# Changing a minibinder for a DSBA-like thioredoxin domain protein

The target is a DSBA-like thioredoxin domain protein from Candidatus Dojkabacteria, and the binder is a 65-residue minibinder.

Target sequence: MFCSLPVLCLQQVIKKDSGPAPTLPILLEEFSDFQCPACGAYFGLIEEVLDEYGSDIEFVYKHFPLRTIHPNAFAAAIASEAAREQGKFMEYAEELFANQRNLGDETYVAIAAKLELDIDKFESDRKSPDIIARVNADIADGNSRGVNATPTFYIEGKKVNFGTSDPALKLRELLDEQIRKAKEAVSYTDSITPTEVDQLGEEESVEDNQ

Starting design, the first template: RRRRYFNSPQLAEWIALMNRYQKFQQKLHDLQQSGDGDGDEERALLAELDRLWDKFLDFMDKYRR

Structure prediction before any mutation:
């Protein structure tokens, strides 16, 4: 009879129900380099994704300047963080990618002026040990996670492998699946009584993974 | 206003450029991480990354028109 082997039935259920459902917003991380042509190509896709998905995703840009092949990438990362202090990170990043052949101090100041940043604050923040440490912390994070090329993407902590797929389609497919799982988990919880939630919690507490 | 994604033939070329550029980034990273890098191999990887950098940006400039 079915369940004459209760241990096997439970093992099959546990296998199929691995891990907790994600919660909104879905975390999208990019390790990136402003002097990398591939990163520049992906930036337009990221802008479209942020506009399309809104508050369903959280985008975190993490600096990973490949300093041995991209001599201006580290300073560009610092400049973008100085722009972030004035609420203009994405606009500044777009300008850096549009100027990949001509990165340098004159370009950083020209972009800051174009975006109407406070120039004295921008220049001060570019020398700030706290801003520099922010970029170094991203580099350390990338190294600890085995990042060895840019761009490298993570969705909910899982590395994205685009292979030969259309990146726009692949990224949307992965985000849609995570958002769907997160919304279904909330909808299910909202539709049951507190007693039913307690029973589900007890059944799912066997998987104590964070 | 220029579009940032490509039609099918240009998309295939873009994917190939990106994958090749990243493959050489990965090779360089692995070589430098060991600390025992072959100087000739490192120079060859750097030269290829320089060539691909220019080629990739030329591709993007053409598309942005």
């Amino acid at each position: 009879m079915f369940c004459s082997l209760p241990v096997l039935c439970l093992q099959q259920v546990i296998k199929k129900d691995s891990g907790p459902a994600p919660t909104l917003p879905i975390l999208l991380e990019e390790f990136s380099d402003f002097q990398c042509p591939a990163c520049g190509a992906y930036f337009g896709l990221i802008e479209e994704v942020l506009d399309e998905y809104g508050s369903d995703i959280e985008f975190v840009y993490k600096h990973f300047p490949l300093r041995t092949i991209h001599p201006n990438a580290f300073a560009a990362a610092i400049a973008s963080e100085a722009a972030r202090e004035q609420g203009k990170f994405m606009e500044y990043a777009e300008e850096l990618f549009a100027n990949q052949r001509n990165l340098g101090d004159e370009t950083y100041v020209a972009i800051a002026a174009k975006l109407e940043l406070d120039i004295d604050k921008f220049e001060s923040d570019r020398k700030s040990p706290d801003i520099i440490a922010r970029v170094n912390a991203d580099i350390a994070d990338g190294n600890s996670r085995g990042v060895n090329a840019t761009p490298t993407f993570y969705i909910e902590g899982k590395k994205v492998n685009f292979g030969t797929s259309d990146p726009a389609l692949k990224l949307r497919e992965l985000l849609d699946e995570q958002i769907r799982k997160a919304k279904e988990a909330v909808s299910y919880t909202d539709s049951i009584t507190p007693t039913e939630v307690d029973q589900l919690g007890e059944e799912e507490s066997v998987e104590d993974n964070q | 206003r220029r579009r940032r994604y490509f039609n099918s033939p240009q998309l295939a070329e873009w994917i190939a450029l990106m994958n090749r550029y990243q493959k050489f980034q990965q090779k360089l990273h692995d070589l430098q991480q060991s600390g025992d890098g072959d100087g000739d191999e490192e120079r060859a990887l750097l030269a290829e990354l320089d060539r691909l950098w220019d080629k990739f940006l030329d591709f993007m400039d053409k598309y942005r028109r």

Every structure and every outcome here is computed: a structure prediction model scores the interface, and no experiment has confirmed any of it.

1. What happens when L11H, W14I and Q26H are made together on the binder's first helix? The calculation sees almost no difference, so the starting design stays the template. Leu11 rests on the target's Asp166, and His11 only grazes it. Trp14 covers the target's Ala41 and Pro167, while Ile14 holds nothing steadily. His26 keeps Ala149 and adds a hydrogen bond to Asn148. Binder residues Tyr5 and Phe6 also move onto Ala41, which may offset the lost tryptophan contacts.

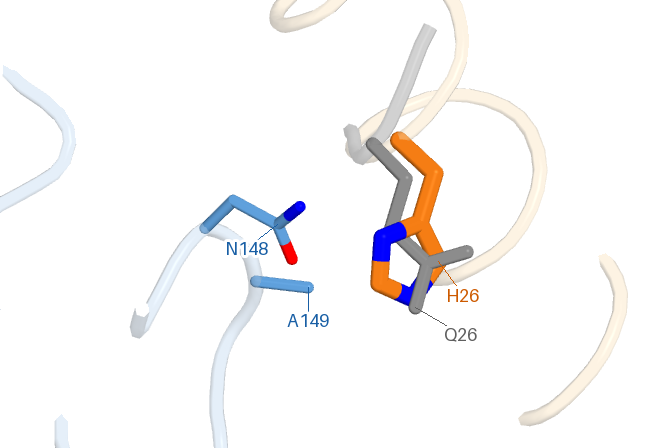
Close-up of Q26H with the target's Asn148 and Ala149; the old side chain is gray, the new one orange and the target's residues blue. Each close-up shows one of several predicted models, with close polar atoms joined by dashes; the description keeps to bonds found in a majority of the models.

2. Can the first helix take I15V, Y21L and H29E at once? The trio is strongly disfavored by the calculation, and the template is unchanged. Tyr21 sits against the target's Cys36, Pro37 and His70, with a hydrogen bond to His70; Leu21 reaches only Ala38. Val15 keeps Thr164 but loses Pro167, and Glu29 gives up Asn148. The binder also shifts, breaking hydrogen bonds from Asn19 and Gln22. Leucine has no polar group to replace tyrosine's bond, a likely part of the loss, but the three changes cannot be separated here.

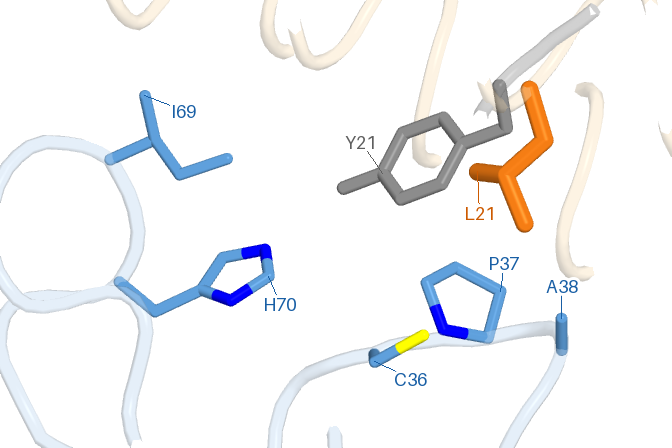
Close-up of Y21L with the target's Cys36, Pro37, Ala38, Ile69 and His70.

3. How does the same helix respond to L11K, Q25E and H29L? This version scores far below the template, which remains the starting design. Before the changes, Leu11 touches the target's Asp166, His29 touches Asn148, and Gln25 lies on Leu66 and Ala149 while bonding to the backbone of Thr150. Afterwards the model cannot place the binder with any confidence, so the new contacts cannot be read. Why the trio fails, and which change matters most, stays open.

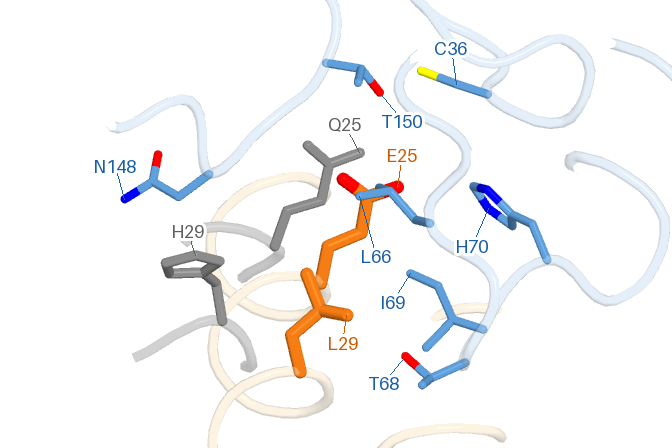
Close-up of Q25E and H29L with the target residues around them, including Leu66, Asn148 and Thr150.

4. What do D30E on the first helix and L46R and D61L on the second do together? They are heavily disfavored by the calculation, so the template does not move. Arg46 actually gains contacts, bonding to the backbone of the target's Thr68 and lying on Ile69, where Leu46 had only a light touch. Leu61, however, cannot keep the salt bridge that Asp61 makes with the target's Arg101. Position 30 has little contact either way. Losing a negative charge beside Arg101 probably hurts, though contacts from Trp14, Ile15 and Asn19 fade too.

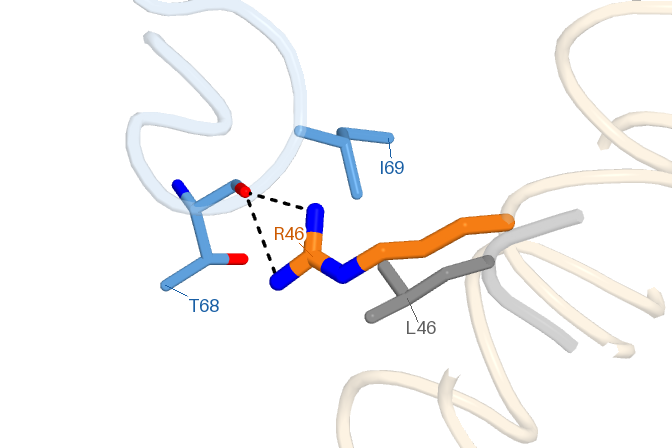
Close-up of L46R with the target's Thr68 and Ile69.

5. What if Q25V, L57H and R64M are combined? The result scores far below the template, which is kept. Val25 still covers the target's Leu66 and Ala149 but loses the hydrogen bond to the backbone of Thr150, as a side chain with no polar group must. On the second helix, His57 stays on Gln100 and Arg101 but leaves Pro37. Position 64, near the binder's tail, goes from a faint touch to none. The salt bridge from Asp54 to Arg101 also disappears, and no single change can be blamed.

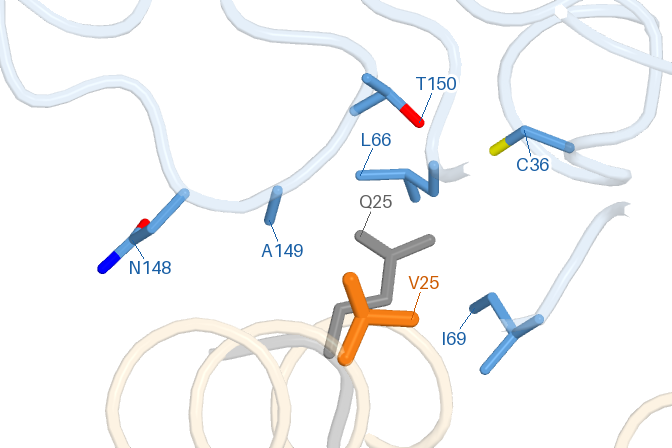
Close-up of Q25V with the target residues around it, including Leu66, Ala149 and Thr150.

6. Do I15T, M18I and L57Q work as a set? The set is disfavored by the calculation, by a plain margin, and the template stands. Ile18 holds the same target residues as Met18, Ala38 and Tyr42. Thr15 keeps Thr164 but drops Pro167. Gln57 gains a hydrogen bond to Gln100 and still touches Arg101, yet it too leaves Pro37. Trading greasy side chains for polar ones beside the two prolines may explain the drop, although Asp54 loses its salt bridge with Arg101 as well.

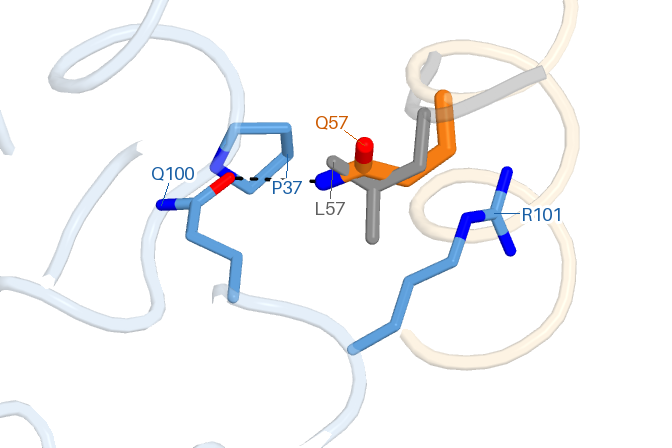
Close-up of L57Q with the target's Pro37, Gln100 and Arg101.

7. What does Y21L do by itself? Alone, it still scores below the template, which therefore keeps its tyrosine. Leu21 rests on the target's Ala38 in place of Cys36, Pro37 and His70, and the hydrogen bond to His70 is gone. The binder shifts again: Asn19 loses its bond to the backbone of Gly163, and Gln22 its bond to that of Thr150. A side chain both aromatic and polar seems to suit this pocket better than a purely greasy one.

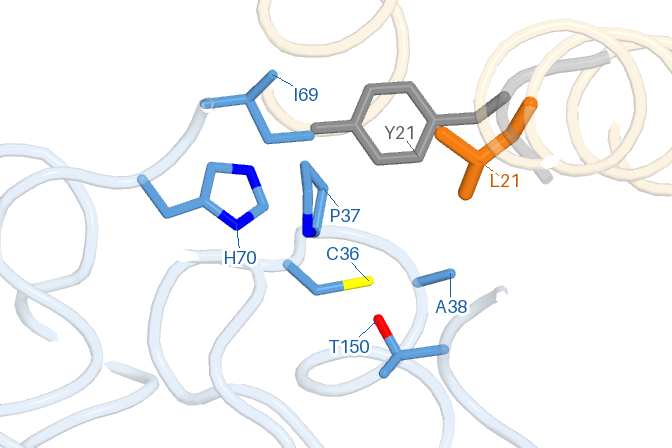
Close-up of Y21L alone, with the target residues around it, including Cys36, Pro37 and His70.

8. Can R4N, in the loop before the first helix, change anything? It is favored by the calculation, and the design carrying Asn4 becomes the template. Arg4 has no steady partner, whereas Asn4 lies against the target's Glu48 and hydrogen-bonds to it. Nearby, Tyr5 and Phe6 settle on Ala41, and Phe6 also meets Tyr42. Trp14 gives up Ala41 and Pro167 in exchange. The new polar contact and the better-seated aromatics plausibly outweigh that loss.

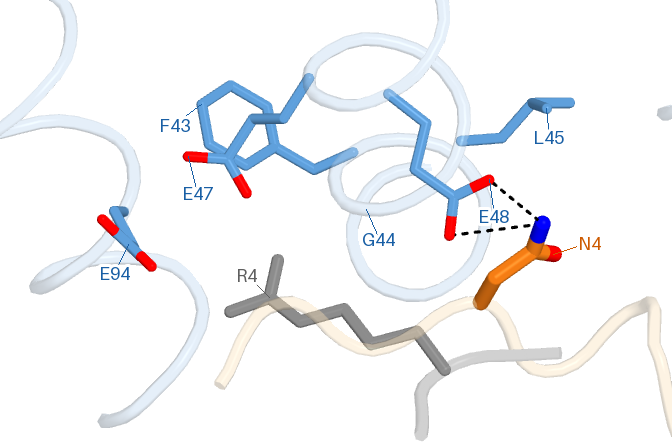
Close-up of R4N with the target residues around it, including Leu45, Glu47 and Glu48.

9. Is a slightly smaller side chain enough at position 49 of the second helix, as in L49V? By the calculation it scores below the template, so Leu49 stays. Both residues lie on the target's Ile69, and no other contact is listed as changing. Valine is smaller and may cover the isoleucine less fully, but the contacts alone do not account for the result.

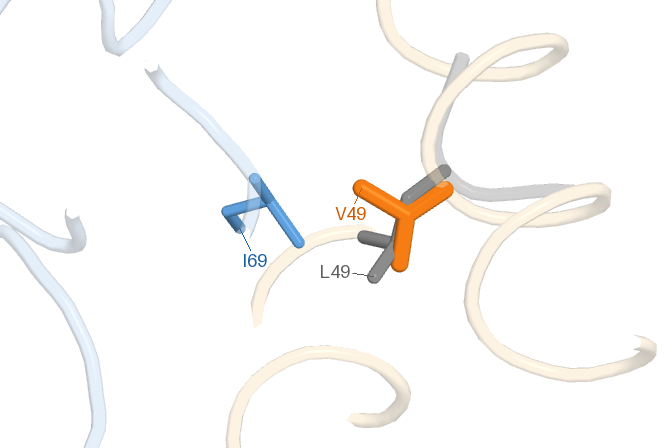
Close-up of L49V with the target's Ile69.

10. What does a positive charge do at position 57, through L57K? The change is disfavored by the calculation, and the template keeps Leu57. Lys57 forms a hydrogen bond with the target's Gln100 and still touches Arg101, but Pro37 is lost, just as with His57 and Gln57. Elsewhere Tyr21 leaves Cys36 and Met60 leaves Gly40, while Phe6 and Trp14 each pick up a contact. Lysine's charge beside the positive Arg101 is a probable handicap, on top of the missing greasy contact.

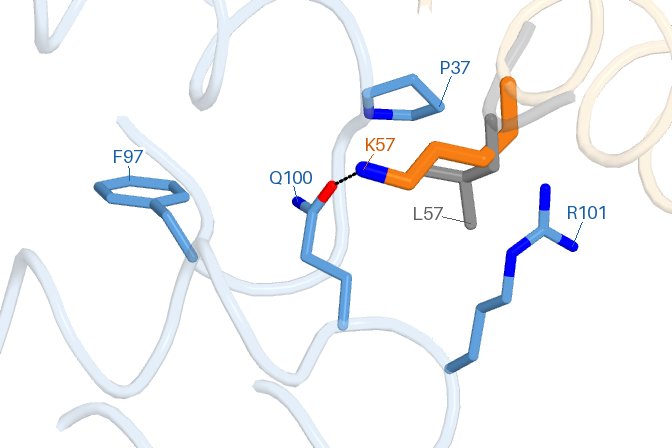
Close-up of L57K with the target's Pro37, Phe97, Gln100 and Arg101.

11. Near the very start of the chain, what follows from R2M? It scores above the template and replaces it, so Met2 now joins Asn4. Arg2 lies on the target's Glu47 and forms a salt bridge with Asp51. Met2 instead covers Phe43, Glu94 and Phe97, while its backbone bonds to Glu47 and Glu94. The neighboring Arg1 takes over the salt bridge with Asp51. The likely benefit is a greasy side chain against two phenylalanines with the charge pairing still in place.

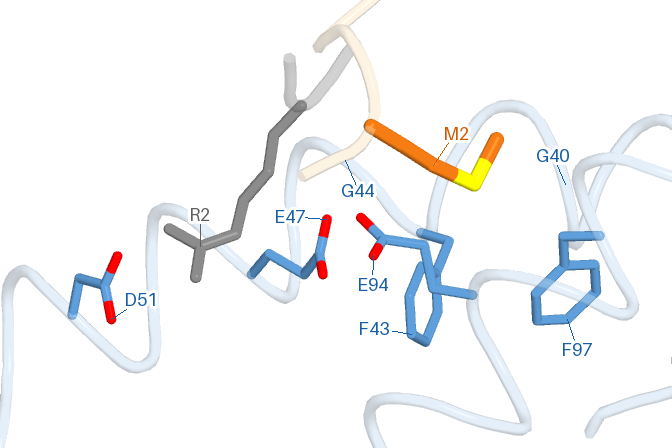
Close-up of R2M with the target residues around it, including Phe43, Glu47, Asp51, Glu94 and Phe97.

12. Can phenylalanine stand in for tryptophan on the second helix, as in W53F? The calculation places it below the template, and Trp53 is retained. Trp53 lies on the target's Pro37 and Arg101 and bonds to the backbone of Gln35. Phe53 keeps Pro37 and touches Gln35, but the hydrogen bond and the Arg101 contact are lost. Phenylalanine is aromatic too, yet it has no polar group to make that bond, which fits the lower score.

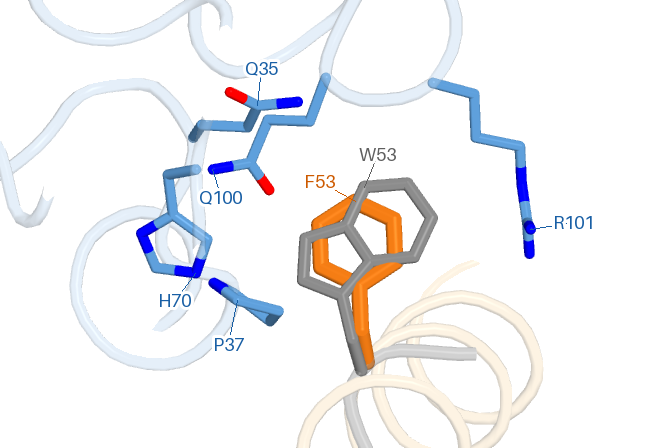
Close-up of W53F with the target's Gln35, Pro37, His70, Gln100 and Arg101.

13. How do Q25T, L49Y and D61W fare together? They are strongly disfavored by the calculation, and the template remains as it was. Tyr49 gains a hydrogen bond to the target's His70 and keeps Ile69. Against that, Thr25 only brushes Asn148 and Ala149, and Trp61 makes no salt bridge with Arg101. The binder shifts, and Arg1 loses Glu47, Asp51 and Glu94. Losing the acidic partner of Arg101 may contribute, but the shares of the three changes are unknown.

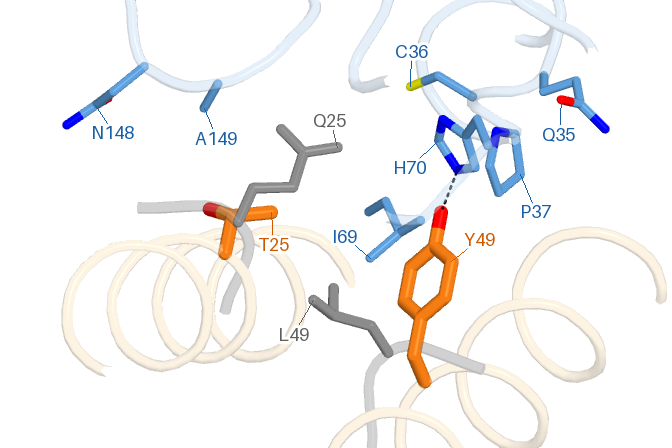
Close-up of Q25T and L49Y with the target residues around them, including Ile69, His70 and Ala149.

14. What comes of joining F6Y in the loop with N19D and D30N on the first helix? The trio scores far below the template, which is retained. Phe6 nestles among the target's Ala41, Tyr42, Leu45 and Pro167; Tyr6 moves to Ala168. Asp19 loses the hydrogen bond that Asn19 makes to the backbone of Gly163. Position 30 merely skims Asn148 in both versions. Arg1 also drops its contacts with Glu47, Asp51 and Glu94. Tyrosine's added polar group may suit the greasy site at position 6 poorly, but the trial does not isolate it.

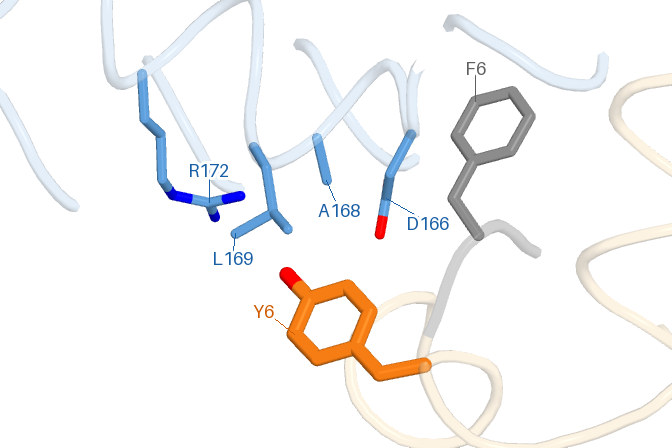
Close-up of F6Y, with the old binder laid onto the new pose, and the target's Asp166, Ala168, Leu169 and Arg172.

15. What do F6I, F56Y and L57Y do in combination? Here too the calculation comes out strongly against the changes, leaving the template alone. Ile6 abandons the four residues held by Phe6 and only skims the target's Asp166. Tyr56 keeps Pro37 but not Ala38 or Ala41. Tyr57 bonds to Gln100 and touches Arg101, again without Pro37. Arg1 loses its partners once more. Less greasy contact in several places is a reasonable explanation for the set as a whole.

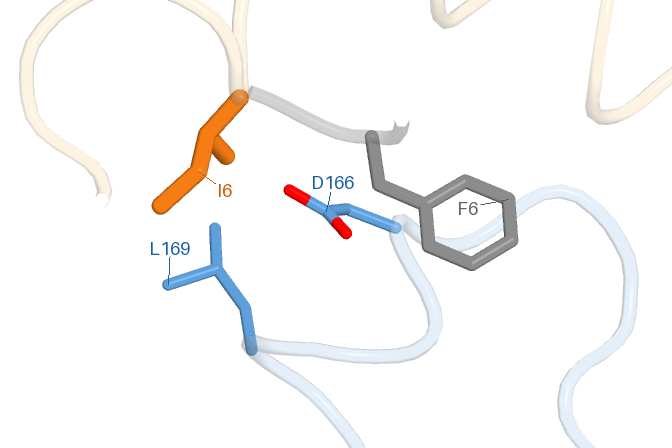
Close-up of F6I, with the old binder laid onto the new pose, and the target's Asp166 and Leu169.

16. Does N7D matter, at a loop position facing no target residue? The calculation rates it level with the template, and Asn7 stays. Neither Asn7 nor Asp7 makes a steady contact, and nothing else at the interface is listed as changing. A new negative charge this far from any partner would be expected to do little.

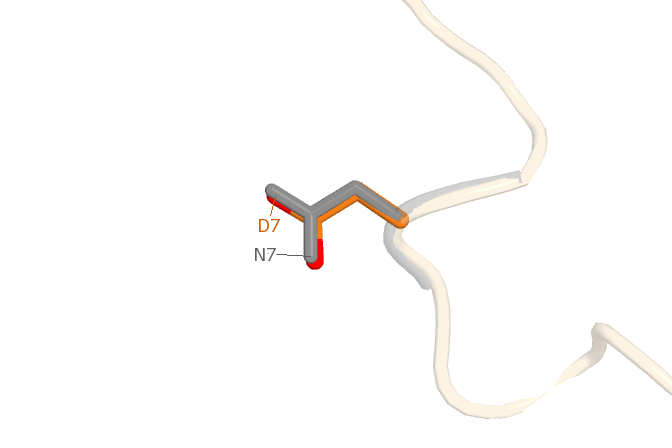
Close-up of N7D, with no target residue close enough to be drawn.

17. And if N7D returns alongside A12P and M18I? The combination is favored by the calculation and becomes the template. Positions 7 and 12 touch nothing on the target before or after. Ile18 lies on the target's Ala38 as well as Tyr42, where Met18 in this template held only Tyr42. That extra greasy contact may help, but N7D was neutral alone and A12P was never tried alone, so the gain cannot be assigned to one change.

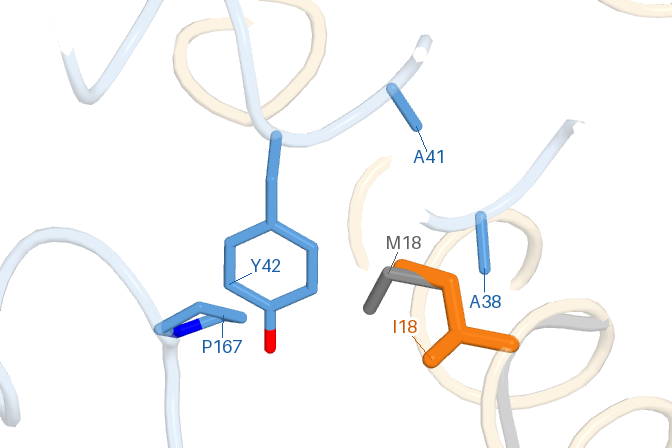
Close-up of M18I with the target's Ala38, Ala41, Tyr42 and Pro167.

Which design ends up best? It is the one from trial 17, carrying R2M, R4N, N7D, A12P and M18I, and it scores far above the starting design.

Final design: RMRNYFDSPQLPEWIALINRYQKFQQKLHDLQQSGDGDGDEERALLAELDRLWDKFLDFMDKYRR

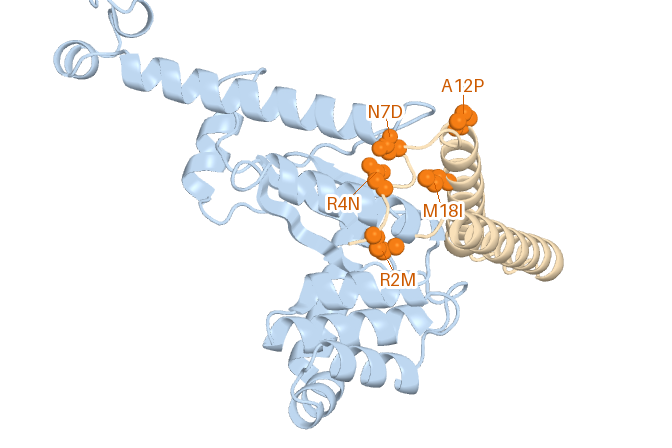
The whole final complex, target pale blue and binder pale orange, with the side chains that differ from the start as orange spheres.

What, then, does this target want from a binder? The predictions favor a greasy, partly aromatic face with a few well-placed polar groups. On the first helix, Tyr21 should stay aromatic and polar beside the target's Cys36, Pro37 and His70. On the second, Trp53 is best kept for both its ring and its hydrogen bond, and Leu49 for its size. Leu57 should stay greasy: lysine alone lowers the score, and histidine, glutamine and tyrosine, each tried in a losing group, also lose Pro37.

At the start of the chain, a small polar residue at position 4 suits Glu48, and methionine at position 2 suits Phe43 and Phe97 while Arg1 pairs with Asp51.

Other lessons are less certain, because the changes came in groups. Replacing Phe6, Ile15, Gln25 or Asp61 always coincided with a loss, so the cautious choice is to keep phenylalanine, isoleucine, glutamine's bond to the backbone of Thr150, and a negative charge facing Arg101. Isoleucine at position 18 appears in one losing group and one winning one. Positions 11, 14 and 26 tolerated one joint change, though lysine at 11 was part of a poor group. Above all, the predictions advise against giving up greasy contact with Pro37 for a new hydrogen bond nearby.